The starting design is an 89-residue helical minibinder that lays its first and third helices against a metallopeptidase family protein from Chloroflexota.

Target sequence: MRKALFEELVREAVADIPEDFRQIMHNVDVHVRRMPTQRQLKKISLSPGQVLLGLYEGIPLTNRENYGMVLPDVVTLFQLPIEQICSTEDEVKKTIQATVIHEVAHFFGITDVELEAWGVA

Starting binder: SKAFDQYLENGRKRKDGLLKFVDKHLGLTDEQYAAISDAFDNEAAQKRAIHDAYVEDGMSDEEYVRLMRETHAAAMKRVQELVQEAANS

Here is the predicted structure of the unmutated complex.
């Protein structure tokens, strides 16, 4: 789908995240890229053939260019990998929401088992 | 610096949100709540020390990022352990 439509689904999916979980997302932006970079893939140590759906990045590389400004933490969604595993726009939206929740939770040490037990994803 | 202070404050707000979320689902004791809160406070203190060394001692960008990532990972591993213990109690 076009990037603008995918980004609309992202806005809808994020708005539907349970409010109590969204408190964890203070000053966290959600961005869209078509594909992860080779640098991102290398850092994550993915197995060959695995695809990355999203990535939480919260540790600044440097502060040398951000005088007086604080960059938010970012969850990046990878559009083409997400679309590849989905058949409908509804499935894309649900996959976006699950990806955001899992990336944020894993960054803070919450596992998939706990998310399932608590009915979050 | 002022930017780094805001970075830590934004992190604190996210971790406060996480702590409330965990407490809602598990019903933490005062001791369990304090233990998780202490893990977050210790992480912030370590990040402050790393940032001070980066600014003062000519630490490379790569070393700074590595130490910040390691500090975060160690803290979240401790938090994960505490959450698991609380879930099993």
């Amino acid at each position: 789908m076009r990037k603008a439509l995918f980004e609309e689904l992202v806005r809808e999916a994020v708005a539907d995240i349970p409010e109590d979980f969204r408190q964890i997302m203070h000053n966290v932006d959600v961005h869209v890229r078509r594909m992860p970079t080779q640098r991102q893939l290398k850092k994550i140590s993915l197995s060959p053939g695995q695809v990355l759906l999203g990535l939480y990045e919260g540790i600044p590389l440097t502060n040398r260019e951000n005088y007086g400004m604080v960059l938010p933490d970012v969850v990046t969604l990878f559009q083409l990998p997400i679309e590849q595993i989905c058949s409908t726009e509804d499935e894309v939206k649900k996959t976006i929401q699950a990806t955001v929740i899992h990336e944020v939770a894993h960054f803070f040490g919450i596992t998939d088992v706990e998310l399932e037990a608590w009915g979050v994803a | 610096s002022k930017a780094f202070d805001q970075y830590l404050e934004n992190g604190r707000k996210r971790k406060d949100g996480l702590l409330k979320f965990v407490d809602k689902h598990l019903g933490l004791t005062d001791e369990q709540y304090a233990a998780i809160s202490d893990a977050f406070d210790n992480e912030a203190a370590q990040k402050r020390a790393i940032h001070d060394a980066y600014v003062e001692d000519g630490m490379s960008d790569e070393e700074y990022v590595r130490l910040m990532r390691e500090t975060h990972a160690a803290a979240m591993k401790r938090v994960q352990e505490l959450v698991q213990e609380a879930a099993n109690s």

Every structure and outcome here reflects a computed view of the interface, not a laboratory measurement.

Along binder helix 1, N10 hydrogen-bonds to target H26, R14 and K24 form salt bridges with target D73 and D20 respectively, and L18, F21 and H25 cover a hydrophobic stretch that includes target I24, F108 and W118. Helix 3 runs alongside, meeting the target around F107, G109 and T111. This design is the first incumbent, the running best on which each variant is built.

## Variant 1: positions 21 and 61

Binder F21 nestles among target D20, F21, I24, W118 and V120, while D61 forms a salt bridge with target R64. How would binding shift if the binder took on F21→Q/D61→E?

It would likely weaken, so the incumbent stays. Q21 reaches only target D20, hydrogen-bonding to its backbone, and E61 trades the salt bridge for contact with target T62. Removing an aromatic ring from a hydrophobic patch is a plausible cost, though the edits are not separated.

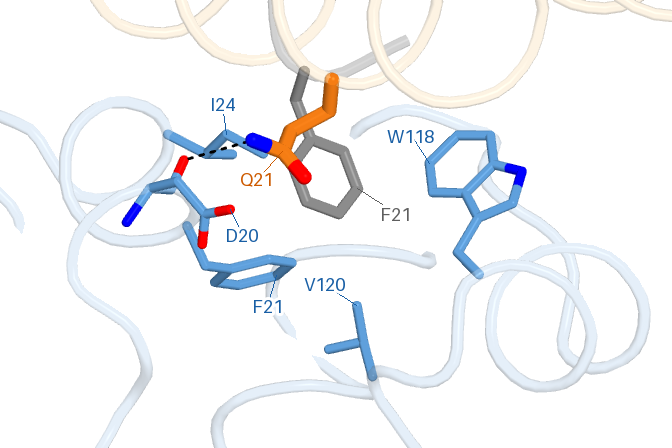
F21→Q, with the old side chain gray, the new one orange, and target D20, F21, I24, W118 and V120 blue. Only one of the repeated predictions is pictured each time, with dashes for its possible hydrogen bonds; the text counts only contacts that most of the models share.

## Variant 2: positions 18, 51 and 61

Binder L18 lies against target I24, F108 and I110, H51 in helix 2 grazes target N63, and D61 pairs with target R64. Weaker or stronger: the binder with L18→V/H51→Y/D61→E?

Stronger, in the prediction, and it becomes the incumbent. V18 keeps target I24 and F108, Y51 meets target M69, and E61 has no lasting partner. The binder shifts, bringing its Y7 to target N27 and L71. The smaller valine may permit this reseating, but no single edit can claim the gain.

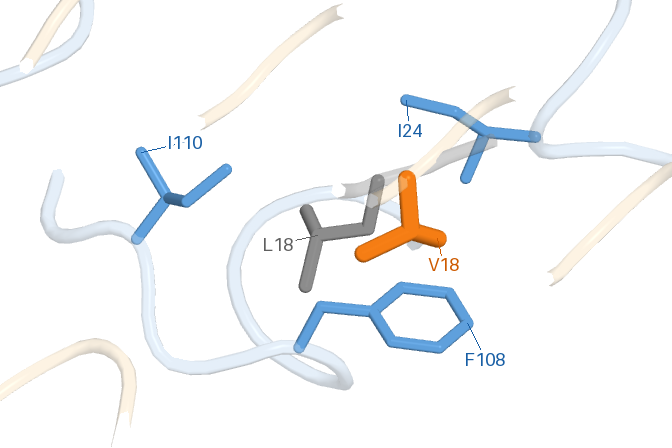
L18→V beside target I24, F108 and I110.

## Variant 3: position 69

In the incumbent, R69 on helix 3 touches target I59 and L61 and hydrogen-bonds to the I59 backbone. If R69→F were adopted, would it be worth keeping?

No, predicted binding declines sharply. The binder can no longer be placed reliably, so there are no new contacts to read. This position may need a flexible, polar side chain more than a rigid ring.

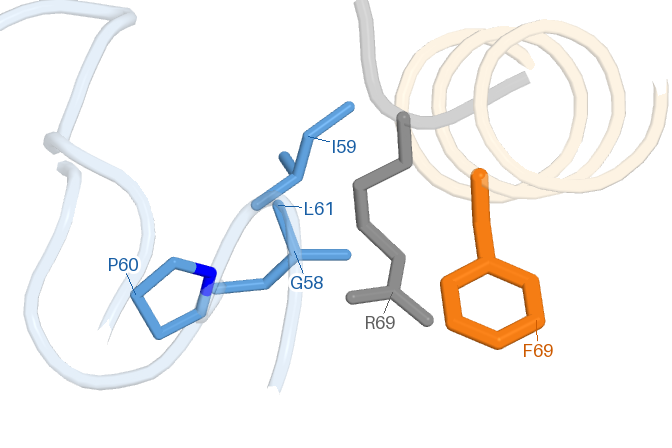
R69→F with target G58, I59, P60 and L61.

## Variant 4: position 17

Binder G17, in helix 1, only brushes target Q23 and I24. Does G17→A tend to improve or spoil binding?

It is predicted to improve it, and A17 joins the incumbent. The new methyl group rests against both target residues, although binder Q84 loses target G109. Alanine probably fills a small gap, and it also favors a helix more than glycine does.

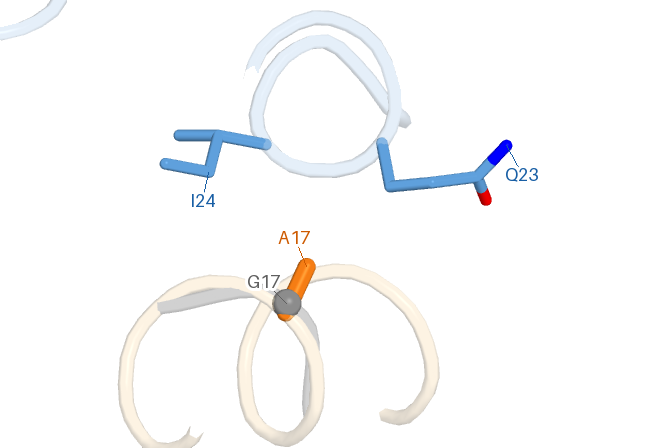
G17→A facing target Q23 and I24.

## Variant 5: position 24

Binder K24 forms a salt bridge with target D20. What happens to binding when the binder carries K24→Y?

Predicted binding deteriorates, so lysine stays. Y24 finds no stable partner, and on helix 3, H72 and Q80 lose target F107 and G109 respectively. The likely cause is that neutral tyrosine cannot replace the charge pairing.

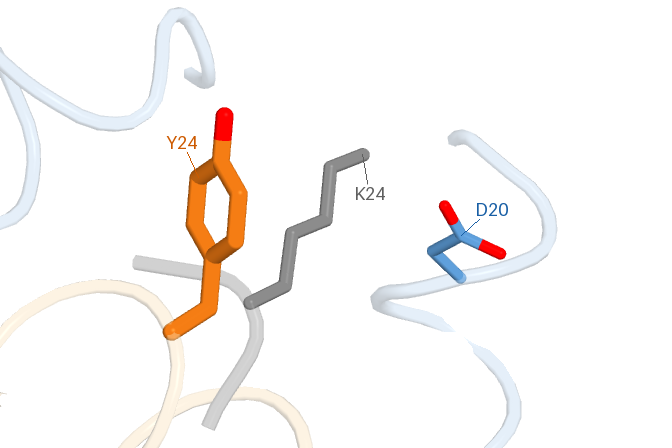
K24→Y near target D20.

## Variant 6: positions 11 and 25

On binder helix 1, G11 skims target N27 and H25 leans on target W118. What effect does G11→Y/H25→W have on affinity?

Predicted affinity falls steeply, and neither edit is kept. Y11 still skims target N27 and W25 still meets target W118, so the contacts do not explain the loss.

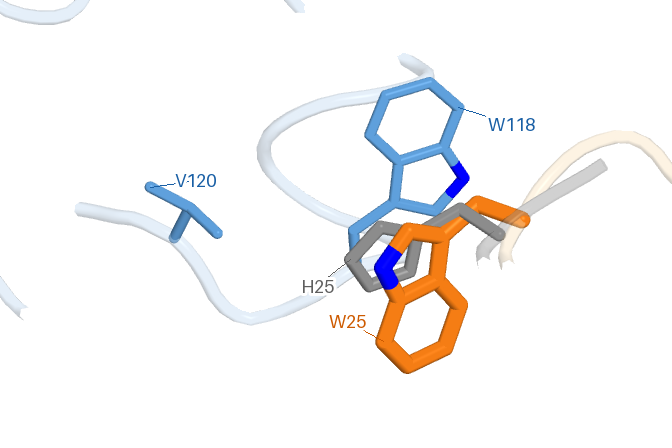
H25→W with target W118 and V120.

## Variant 7: position 25

Binder H25, resting against target W118, now changes alone. How would binding shift with H25→K?

It is expected to weaken, so histidine remains. K25 keeps the contact with target W118 and adds a hydrogen bond to its backbone, but binder K24 loses its salt bridge to target D20. Adjacent lysines may disturb each other enough to outweigh the added bond.

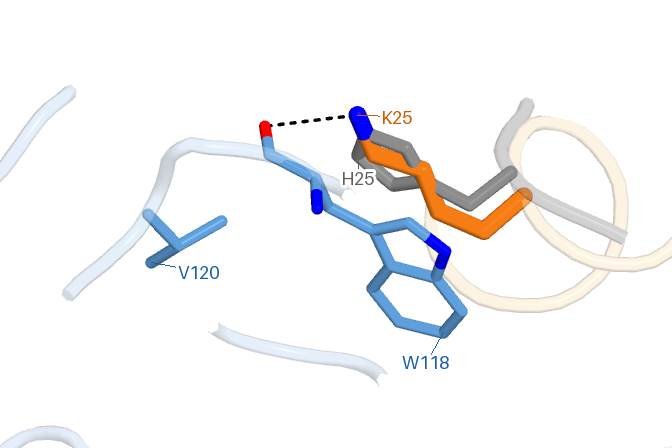
H25→K with target W118 and V120.

## Variant 8: positions 72 and 83

On binder helix 3, H72 touches target G58, I59 and F107 and hydrogen-bonds to target D73, while V83 touches target G109. Weaker or stronger: the binder with H72→M/V83→I?

Stronger, as modelled, and both edits enter the incumbent. M72 lies against target G58 and F107 without the hydrogen bond, and I83 reaches target I110 and E114. Binder M76 exchanges target F108 for G109. A better nonpolar fit along helix 3 is a reasonable explanation, with each edit's share unknown.

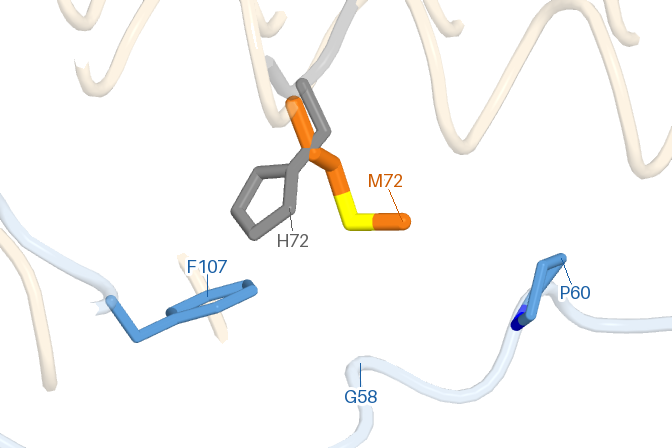
H72→M near target G58, P60 and F107, with the old binder laid onto the new pose.

## Variant 9: positions 18, 21 and 54

Binder V18 touches target I24 and F108, binder F21 fills the patch between target I24 and W118, and Y54 on helix 2 grazes target T62 and N63. Would V18→Y/F21→H/Y54→N be worth keeping?

No, predicted binding declines greatly. Y18, H21 and N54 hydrogen-bond to target E114, W118 and T62 respectively, but the binder shifts and positions 18 and 21 both leave target I24. The new polar bonds apparently fail to repay the lost hydrophobic fit.

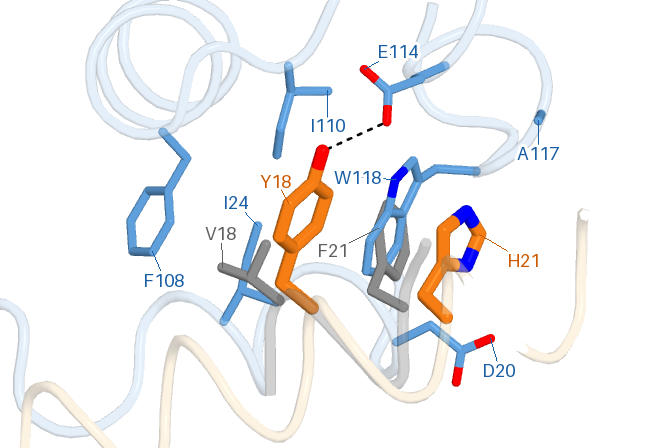
V18→Y/F21→H among target D20, I24, F108, I110, E114 and W118.

## Variant 10: position 25

The incumbent still sets H25 against target W118. Does H25→M tend to improve or spoil binding?

It is predicted to spoil it badly and is dropped. M25 meets target E114 instead, the binder moves, and its N10 and R14 lose their hydrogen bonds to target H26. Histidine may help hold helix 1 in register, so that replacing it is felt several turns away.

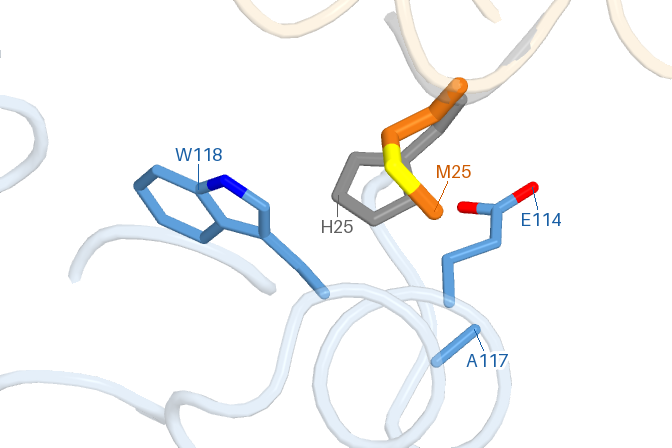
H25→M near target E114, A117 and W118, with the old binder overlaid on the new pose.

## Variant 11: position 14

Binder R14 lies along target I24, H26 and F108, hydrogen-bonds to the H26 backbone and forms a salt bridge with target D73. What happens to binding with R14→V?

Computed binding deteriorates severely, so arginine stays. V14 retains only target F108, and binder N10 loses its bond to target H26. Valine presumably lacks both the reach and the charge that this site calls for.

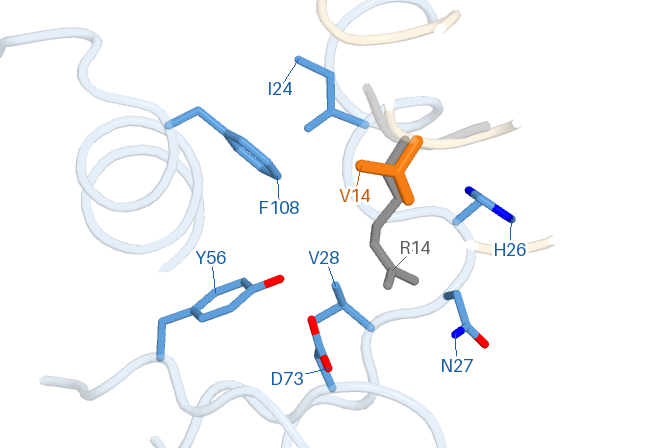
R14→V amid target I24, H26, Y56, D73 and F108.

## Variant 12: positions 3, 4 and 54

Early in binder helix 1, A3 brushes target L61, G68 and V70, and F4 rests on target L61. Binder Y54 skims target T62 and N63. How does A3→L/F4→M/Y54→F affect affinity?

There is no discernible effect on predicted affinity, and the incumbent stands. L3 settles against target L61, G68 and M69, M4 keeps target L61, and F54 grazes target N63. These peripheral positions seem tolerant, though opposing effects could cancel.

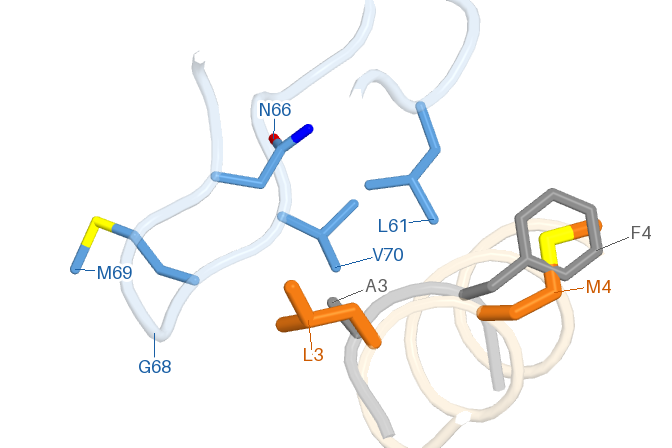
A3→L/F4→M beside target L61, N66, G68, M69 and V70.

## Variant 13: positions 10 and 61

Binder N10 hydrogen-bonds to target H26 and touches target N27, while E61 now contacts target T62. How would binding shift if the binder took on N10→G/E61→Y?

It is expected to weaken greatly, and the pair is discarded. Y61 hydrogen-bonds to the backbone of target T62 and N63, but G10 scarcely reaches the target. The binder shifts, and its F4 and Y7 leave target L61. Losing asparagine's bond and putting flexible glycine in a helix may outweigh the tyrosine's contacts, though either edit could be responsible.

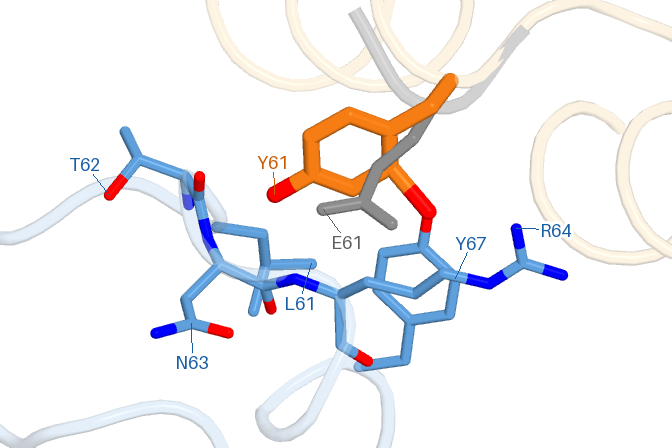
E61→Y near target L61, T62, N63 and R64, with the old binder laid onto the new pose.

## Variant 14: positions 10, 24 and 80

Binder N10 bonds to target H26, K24 pairs with target D20, and Q80 on helix 3 touches target G109 and T111. Weaker or stronger: the binder with N10→R/K24→R/Q80→L?

Much weaker, by prediction, so the incumbent holds. No dependable binding arrangement emerges, leaving no contacts to explain the result. K24→R preserves the charge, so suspicion leans toward the bulk of R10 or the lost polarity at position 80.

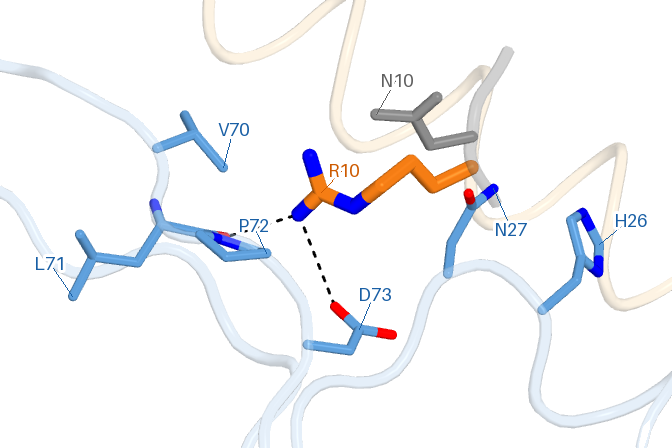
N10→R with target H26, N27, V70, L71, P72 and D73.

## Variant 15: positions 14 and 83

Binder R14 links target D73 and the H26 backbone, while I83 sits against target I110 and E114. If R14→Q/I83→Q were adopted, would it be worth keeping?

No, modelled binding drops steeply. Q14 hydrogen-bonds to target Y56 and the I24 backbone, and Q83 to the backbone of target F108. However, the salt bridge is gone and binder N10 leaves target H26. As with valine, losing the long, charged side chain at position 14 probably hurts, and Q83 may add to the cost.

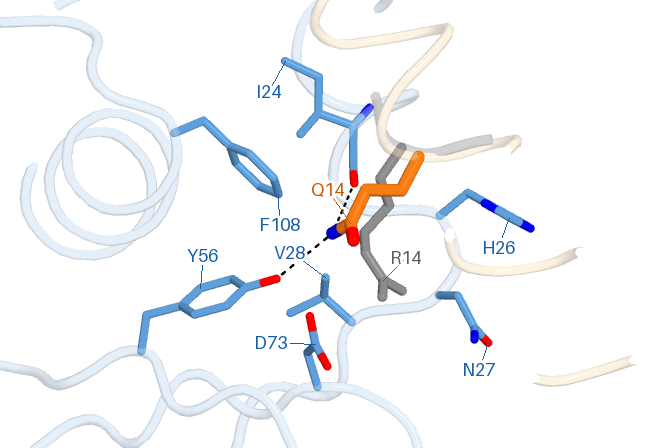
R14→Q amid target I24, H26, Y56, D73 and F108.

## Variant 16: position 51

Binder Y51, on helix 2, now only grazes target L61. Does Y51→H, which restores the starting residue, tend to improve or spoil binding?

It seems to do neither in the prediction, so tyrosine stays. H51 makes no persistent contact with the target. This suggests that position 51 matters little in the incumbent, whatever it contributes in variant 2.

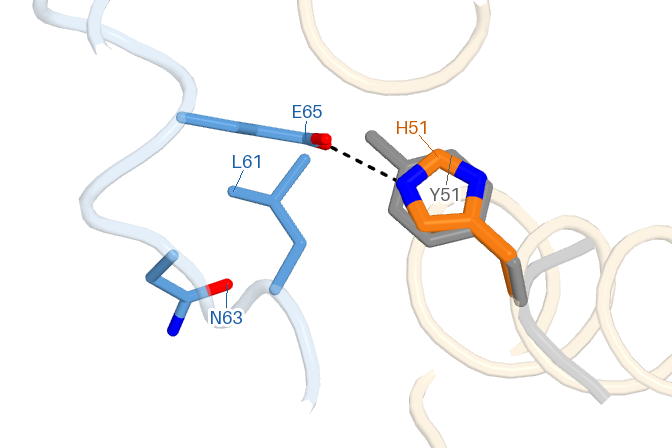
Y51→H near target L61, N63 and E65.

## Variant 17: position 25

Binder H25 lies against target W118. What is the effect of H25→Y on affinity?

Predicted affinity decreases sharply, and the edit is dropped. Y25 keeps target W118, but binder R14 loses its close fit with target I24 and H26, and V22 leaves target I110. With lysine and methionine also faring worse, the site seems to prefer histidine's compact, polar ring.

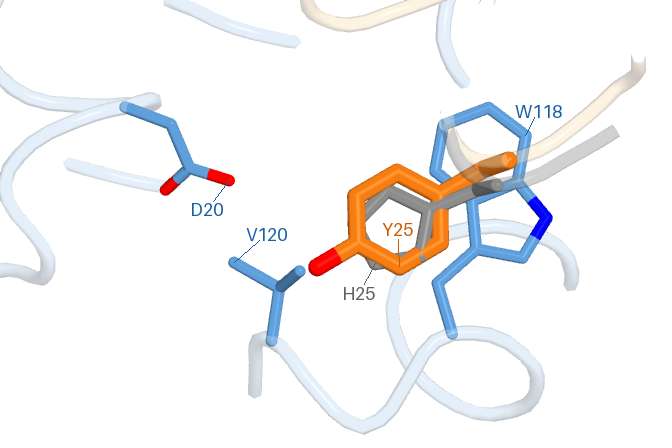
H25→Y with target D20, W118 and V120.

## What the target asks of a binder

The best design is variant 8, which carries G17→A/L18→V/H51→Y/D61→E/H72→M/V83→I relative to the start. It is predicted to bind far better than the starting design, with a confidently modelled interface.

Final binder: SKAFDQYLENGRKRKDAVLKFVDKHLGLTDEQYAAISDAFDNEAAQKRAIYDAYVEDGMSEEEYVRLMRETMAAAMKRVQELIQEAANS

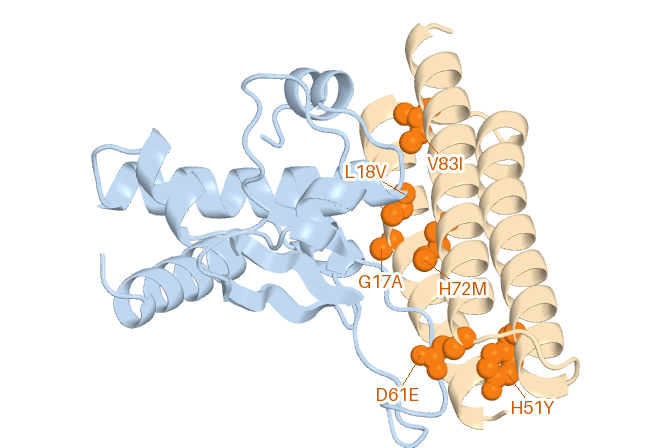
The final complex, with the target pale blue, the binder pale orange, and side chains that differ from the start as orange spheres.

The predictions favor a first helix with specific polar anchors: arginine at 14 for target D73 and the H26 backbone, lysine at 24 for target D20, and probably asparagine at 10 for target H26. Between them, they favor nonpolar side chains sized to the surface around target I24, F108 and W118: alanine at 17 and, judging from combined edits, valine at 18 and phenylalanine at 21. At 25, histidine is preferred over every replacement tried.

On helix 3, they favor methionine at 72 together with isoleucine at 83, facing target F107 and I110 respectively. Arginine is preferred to phenylalanine at 69, although the final contacts do not show why, since it sits near the like-charged target K43. Binder positions 3, 4, 51 and 54 appear more forgiving.

The predictions argue against removing the salt bridges on helix 1, making position 21 polar, or accepting a new hydrogen bond at the price of established contacts elsewhere.